Interviewer: How does a binder cover a site where greasy side chains sit among charges and exposed backbone groups that need hydrogen bonds? The target is sporulation protein YabP from a Clostridiales bacterium, and the binder is a nanobody.

Target: MNTENIKEHSISLKDRSKAALSGILSIDGFDENNIVMRTCNGGLTIQGSGLHIDRFDSVTGDMTISGTVDAIVYFEVRKSGKKTLFGGKRG

Starting binder: QVQLVESGGGLVQAGGSLRLSCAASGITFRIIGVGWYRQAPGKERELVAGIDLRTGFIYYADSVKGRFTISRDNAKNTVYLQMNSLKPEDTAVYYCAARVYLGGYKIYWGQGTQVTVSS

Designer: It has to match each kind of chemistry across a patch of strands and loops. Every structure and outcome here is computed rather than measured. Numbering is sequential along each chain, with no antibody scheme, and each trial makes swaps in the best binder so far, the incumbent.

Interviewer: Does F57N+Y59L, in CDR2, reduce affinity?

Designer: Yes, predicted affinity falls. Binder F57 sits against target I27, F30, I53 and F56, and binder Y59 against target R55 and F56. The variant has no reliable pose, but a small polar asparagine plausibly suits that hydrophobic cluster poorly.

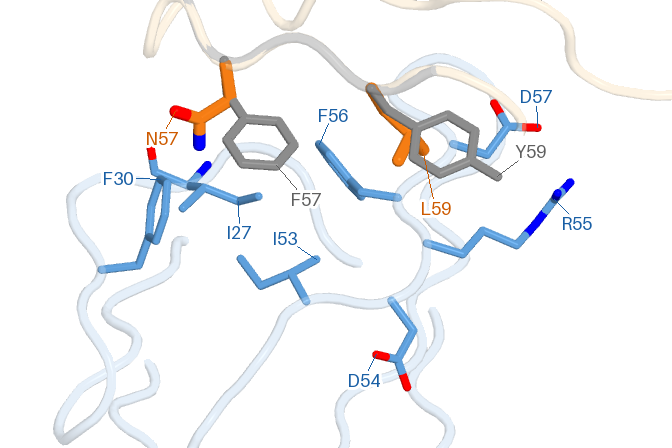
F57N+Y59L laid onto the earlier pose near target I27, F30, R55 and F56, with old side chains gray, new ones orange and target residues blue. The close-ups each come from a single predicted structure, whose polar contacts are dashed; some don't hold up in repeat predictions, and the text doesn't count them.

Interviewer: I'm considering D52N+Y105R+I107T. Does it bind better or worse?

Designer: Far worse, by prediction. Binder D52 hydrogen-bonds to target I27's backbone. In CDR3, Y105 covers target I6 and L25, and I107 meets target E4, V59 and T60. Making both polar may sacrifice packing, though the new contacts are uncertain.

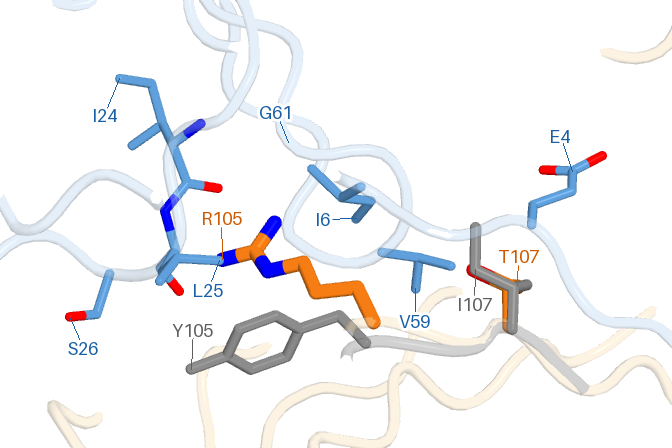
Y105R+I107T laid onto the earlier pose near target E4, I6, L25 and V59.

Interviewer: Good or bad for binding: F57L+Y59R+Y108R?

Designer: Very bad in the model. The rings at binder 57 and 59 go, along with Y108, which only grazes target N2. No dependable pose emerges; lost aromatic surface or repulsion from target R55 could contribute.

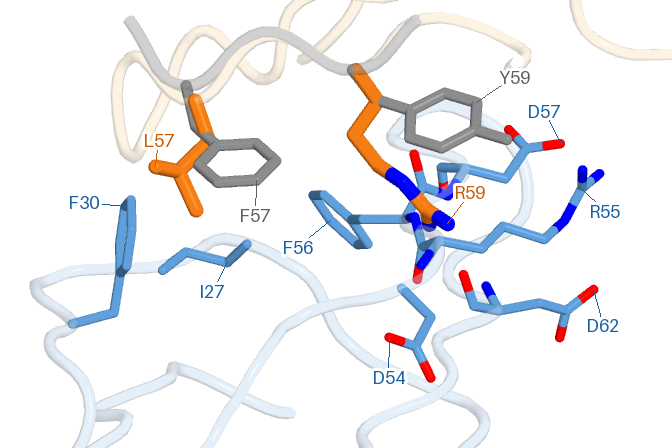
F57L+Y59R on the earlier pose, beside target I27, F30, R55 and F56.

Interviewer: Does I51Y+Y59F+I107L weaken or strengthen the grip?

Designer: It weakens the predicted grip. Binder I51 makes a backbone hydrogen bond to target S58, which a bulkier side chain might displace. With the pose uncertain, I can't separate that from the lost hydroxyl at binder 59 or the altered branching at 107.

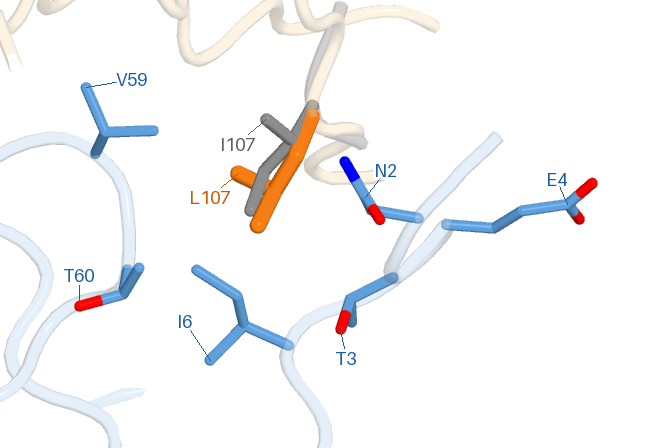
I107L near target E4, I6, V59 and T60.

Interviewer: Does G35P+I51F lower affinity?

Designer: Yes, computed affinity drops sharply. Binder G35 lies beside V34, which, like I51, makes a backbone hydrogen bond to target S58. A rigid proline or a large ring could distort that arrangement, but there is no trustworthy pose to show it.

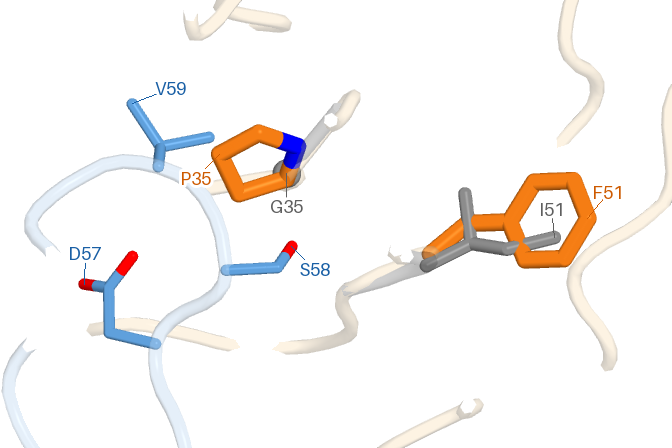
G35P+I51F on the earlier pose, with target D57, S58 and V59.

Interviewer: Would Y59T alone bind better or worse?

Designer: Neither; it is predicted to be about the same, so the starting design remains the incumbent. Threonine still reaches target R55 and F56, suggesting that the ring is dispensable. Some contacts elsewhere fade, including binder T55's hydrogen bond to target I27.

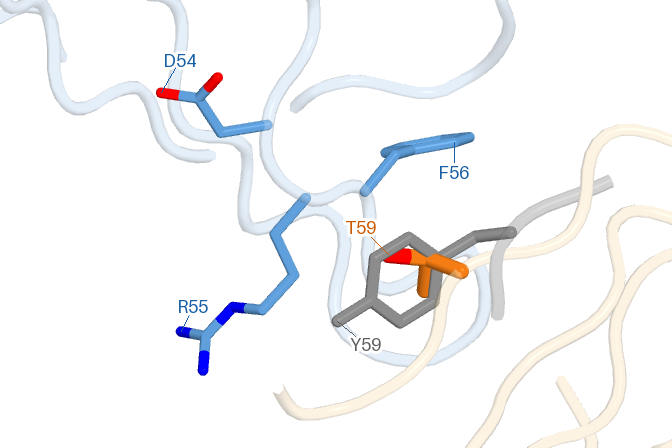
Y59T beside target D54, R55 and F56.

Interviewer: Good or bad: Y59T+Y105H?

Designer: Good for predicted binding, and both swaps enter the incumbent. Since Y59T alone is neutral, Y105H seems to make the difference, at least in this pairing. Histidine keeps target L25 but loses tyrosine's packing and backbone hydrogen bond with target I6, so its contacts don't explain the gain.

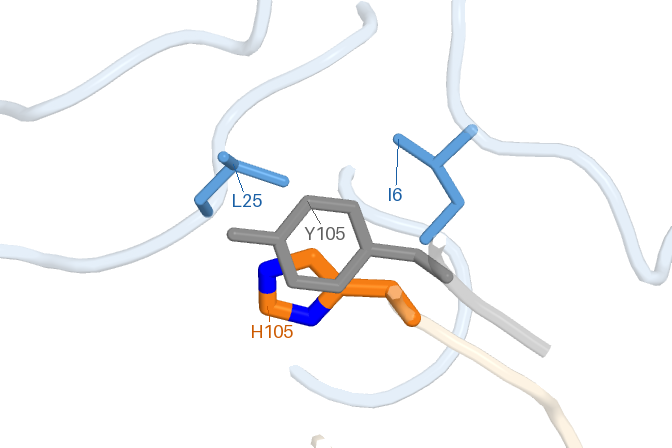
Y105H with target I6 and L25.

Interviewer: Does T55S+G104E loosen or tighten the hold?

Designer: It tightens the modelled hold, and both swaps carry forward. Binder S55 settles against target I27, which threonine only brushed, and binder F57 regains that contact too. In CDR3, E104 just reaches target N5, where glycine had no lasting partner. The smaller serine may let CDR2 sit closer, though neither swap is isolated.

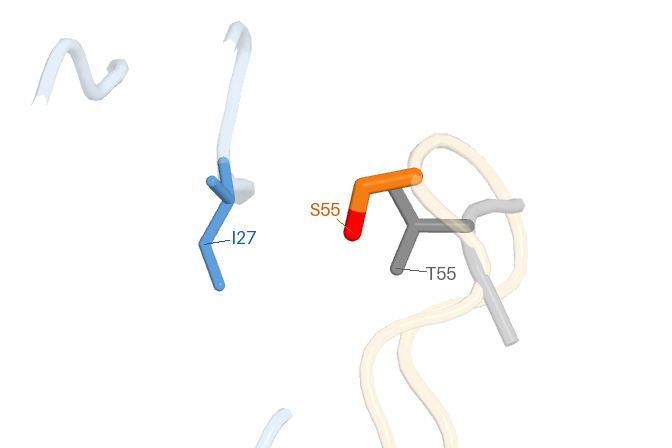
T55S beside target I27.

Interviewer: Does S55R+I107L reduce affinity?

Designer: Yes, predicted affinity falls a long way. The arginine keeps target I27 and adds a hydrogen bond to target D28's backbone. The leucine keeps target V59 but trades packing on target E4 for a backbone bond with T3. Added hydrogen bonds may not repay a poorer fit.

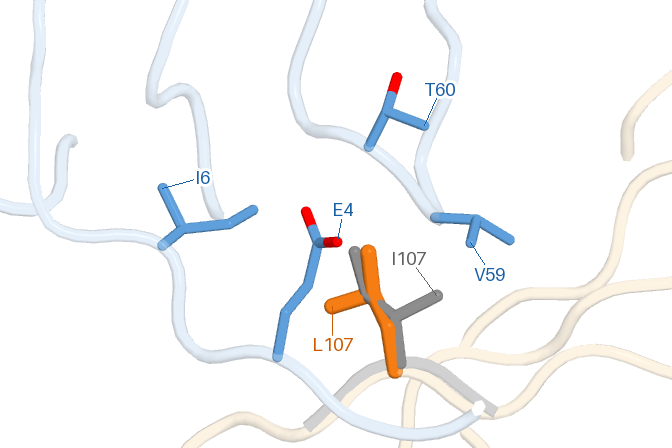
I107L near target E4, I6 and V59, with the old binder laid onto the new pose.

Interviewer: I'm weighing F57Y+E104G+I107P. Better or worse than the incumbent?

Designer: Worse; expected binding drops. The tyrosine retains the hydrophobic cluster and bonds to target I53's backbone, glycine gives up target N5, and proline shifts from target V59 toward T3. Binder I51 and T59 also lose their hydrogen bonds to target S58 and F56, which may outweigh new packing elsewhere.

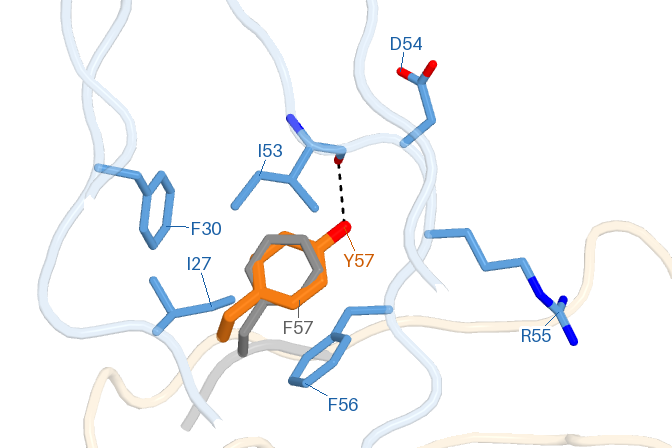
F57Y among target I27, F30, I53 and F56.

Interviewer: Is D52Y+R99M+I107H good or bad for binding?

Designer: Very bad, the prediction says. Binder D52 bonds to the target backbone at I27, and binder R99 does so at S58 and V59. Methionine cannot replace arginine's hydrogen-bond donors, and rings at binder 52 and 107 may crowd the site. The variant's placement is unresolved.

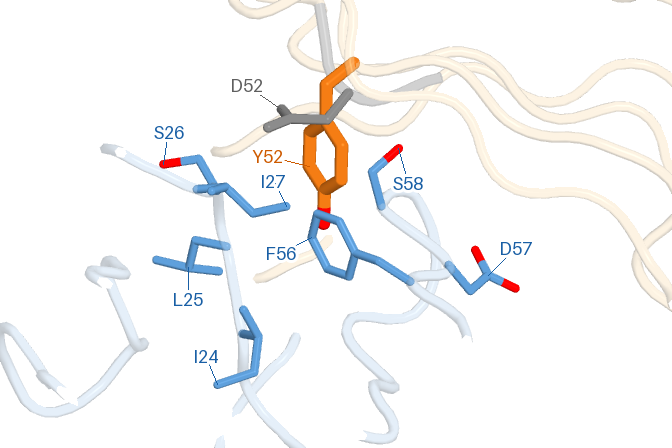
D52Y on the earlier pose, near target S26, I27, F56 and S58.

Interviewer: Does I32T+R54A+A98M weaken or strengthen the grip?

Designer: It strengthens the predicted grip, and all three join the incumbent. The contacts explain little: binder 32 loses a faint touch on target L25, while binder 54 and 98 stay marginal. In the starting design, binder R54 lies near target R38, so relief of charge repulsion is one possibility.

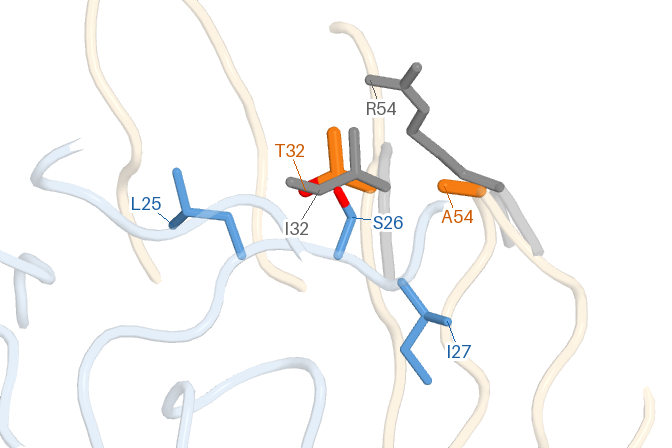
I32T+R54A near target L25, S26 and I27.

Interviewer: Does D52L+F57D cost affinity?

Designer: Yes, a great deal in the calculation. Leucine removes a polar side chain beside target I27's backbone, while aspartate brings charge to the cluster around target F30 and I53. Both look chemically mismatched, though no firm pose confirms it.

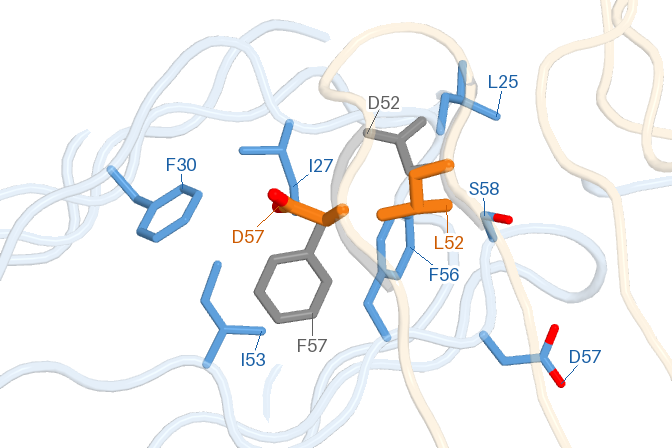
D52L+F57D on the earlier pose, with target I27, F30, I53 and F56.

Interviewer: If I order Y108W, should it bind better or worse?

Designer: Neither; predicted binding is about level, and the incumbent keeps tyrosine. The ring moves from target M1 to T3, apparently exchanging one contact at the target's N-terminus for a comparable one.

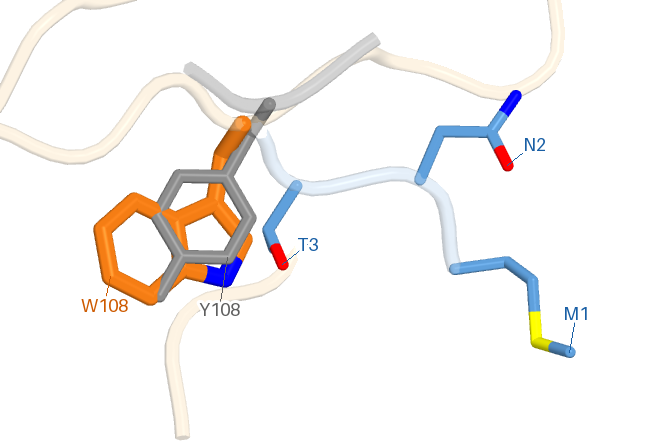
Y108W beside target M1, N2 and T3.

Interviewer: Good or bad: G33N+K106R+Y108S?

Designer: Bad, as modelled. The asparagine presses on target S58 and V59, and the arginine on target N5, all previously light touches. The serine loses tyrosine's contact with target M1. That loss, or crowding at binder 33, could outweigh the added packing.

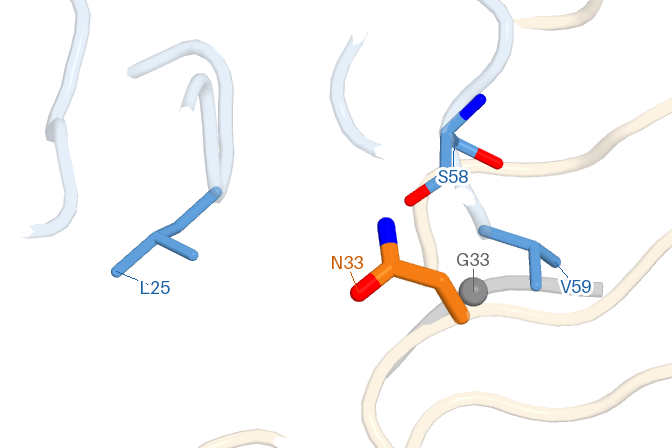
G33N near target L25, S58 and V59.

Interviewer: Does S55Q+F57E+R99S weaken or strengthen binding?

Designer: It greatly weakens predicted binding. Glutamine lengthens the side chain beside target I27, glutamate puts charge at the hydrophobic cluster, and serine lacks arginine's reach to target I6, L25 and V59. Any could matter, and the pose is too uncertain to choose.

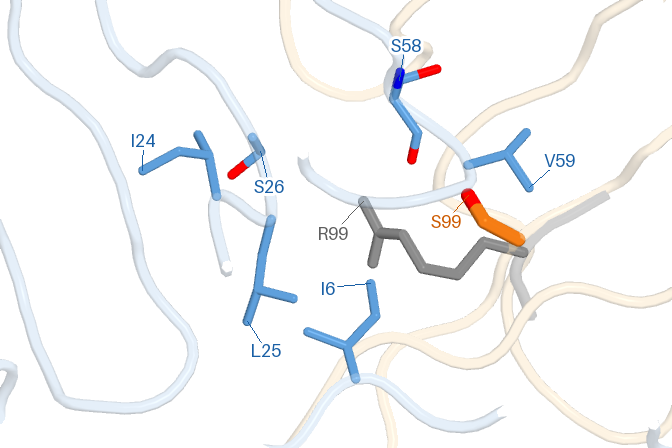
R99S on the earlier pose, near target I6, L25, S58 and V59.

Interviewer: Does G33R by itself reduce affinity?

Designer: Yes, predicted affinity drops steeply. This CDR1 glycine skims target S58 and V59, and I infer there is little room for arginine, although no convincing pose results. That also fits the loss in the trial containing G33N.

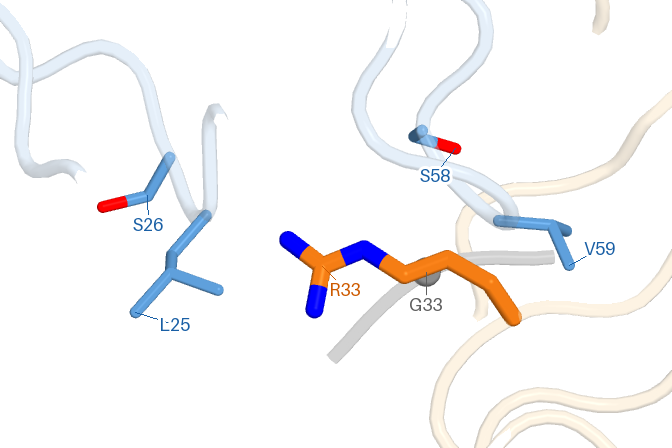
G33R with target L25, S26, S58 and V59.

Interviewer: What about ordering L102G: better or worse?

Designer: Better; computed binding improves, and it becomes the incumbent. Neither leucine nor glycine has a steady target contact here. However, binder Y101 now rests on target L25, and binder V34 recovers its backbone bond to target S58. Glycine's flexibility may let CDR3 settle more favorably.

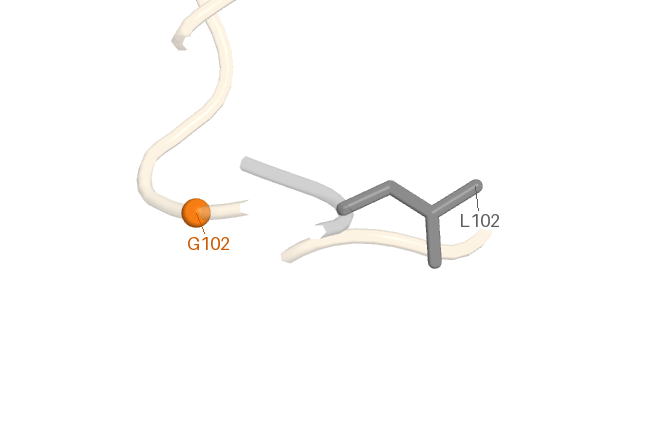
L102G, with the old binder laid onto the new pose and no target residue close enough to draw.

Interviewer: Good or bad for binding: E104T+I107W?

Designer: Very bad, by prediction. Tryptophan keeps isoleucine's contacts with target E4 and V59 and adds I6 and T60. Yet threonine scarcely reaches target N5, where glutamate packed, and binder Y101 leaves target L25. The large ring may displace the loop, but either swap could be responsible.

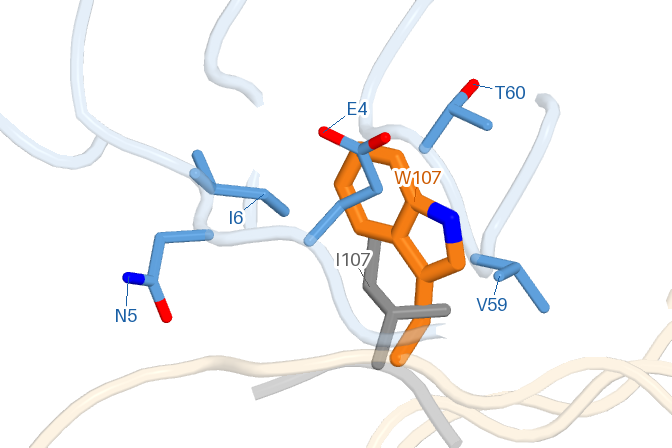
I107W among target E4, I6, V59 and T60.

Interviewer: Which design comes out best overall?

Designer: The one carrying I32T+R54A+T55S+Y59T+A98M+L102G+G104E+Y105H. It is predicted to bind far better than the start, with a confidently modelled interface.

Final binder: QVQLVESGGGLVQAGGSLRLSCAASGITFRITGVGWYRQAPGKERELVAGIDLASGFITYADSVKGRFTISRDNAKNTVYLQMNSLKPEDTAVYYCAMRVYGGEHKIYWGQGTQVTVSS

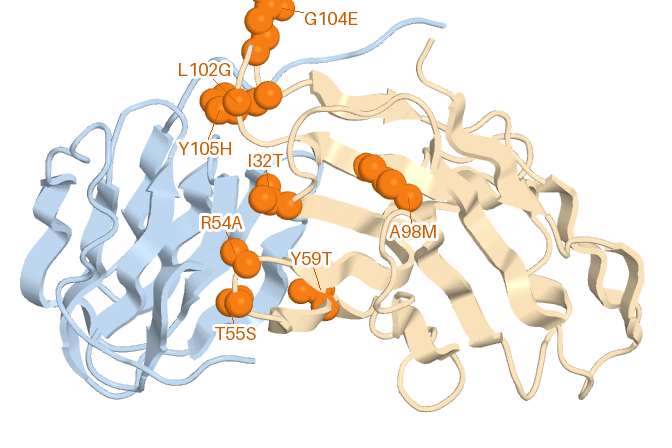
The whole final complex, with the target pale blue, the binder pale orange and side chains that differ from the start as orange spheres.

Interviewer: So what does this target want from a binder?

Designer: The predictions favor phenylalanine at binder 57 against target I27, F30, I53 and F56, with polar partners for the nearby backbone: binder D52 for target I27, and binder R99 for target L25, S58 and V59. Binder V34 and I51 make backbone bonds to target S58, framework Y37 bonds to target D57, and binder I107 fits against target E4 and V59. Every trial changing binder 52, 57, 99 or 107 loses ground, though always with other swaps alongside.

Around that core, they favor small binder residues: glycine at 33 and 102 and, on evidence from combined swaps, alanine at 54 and serine at 55. Threonine suffices at 59 and pairs well with histidine at 105, glutamate at 104 reaches target N5, and binder 108 accepts tyrosine or tryptophan. They argue against charge at the hydrophobic cluster, bulk beside target S58 and V59, and adding contacts at the expense of those already in place.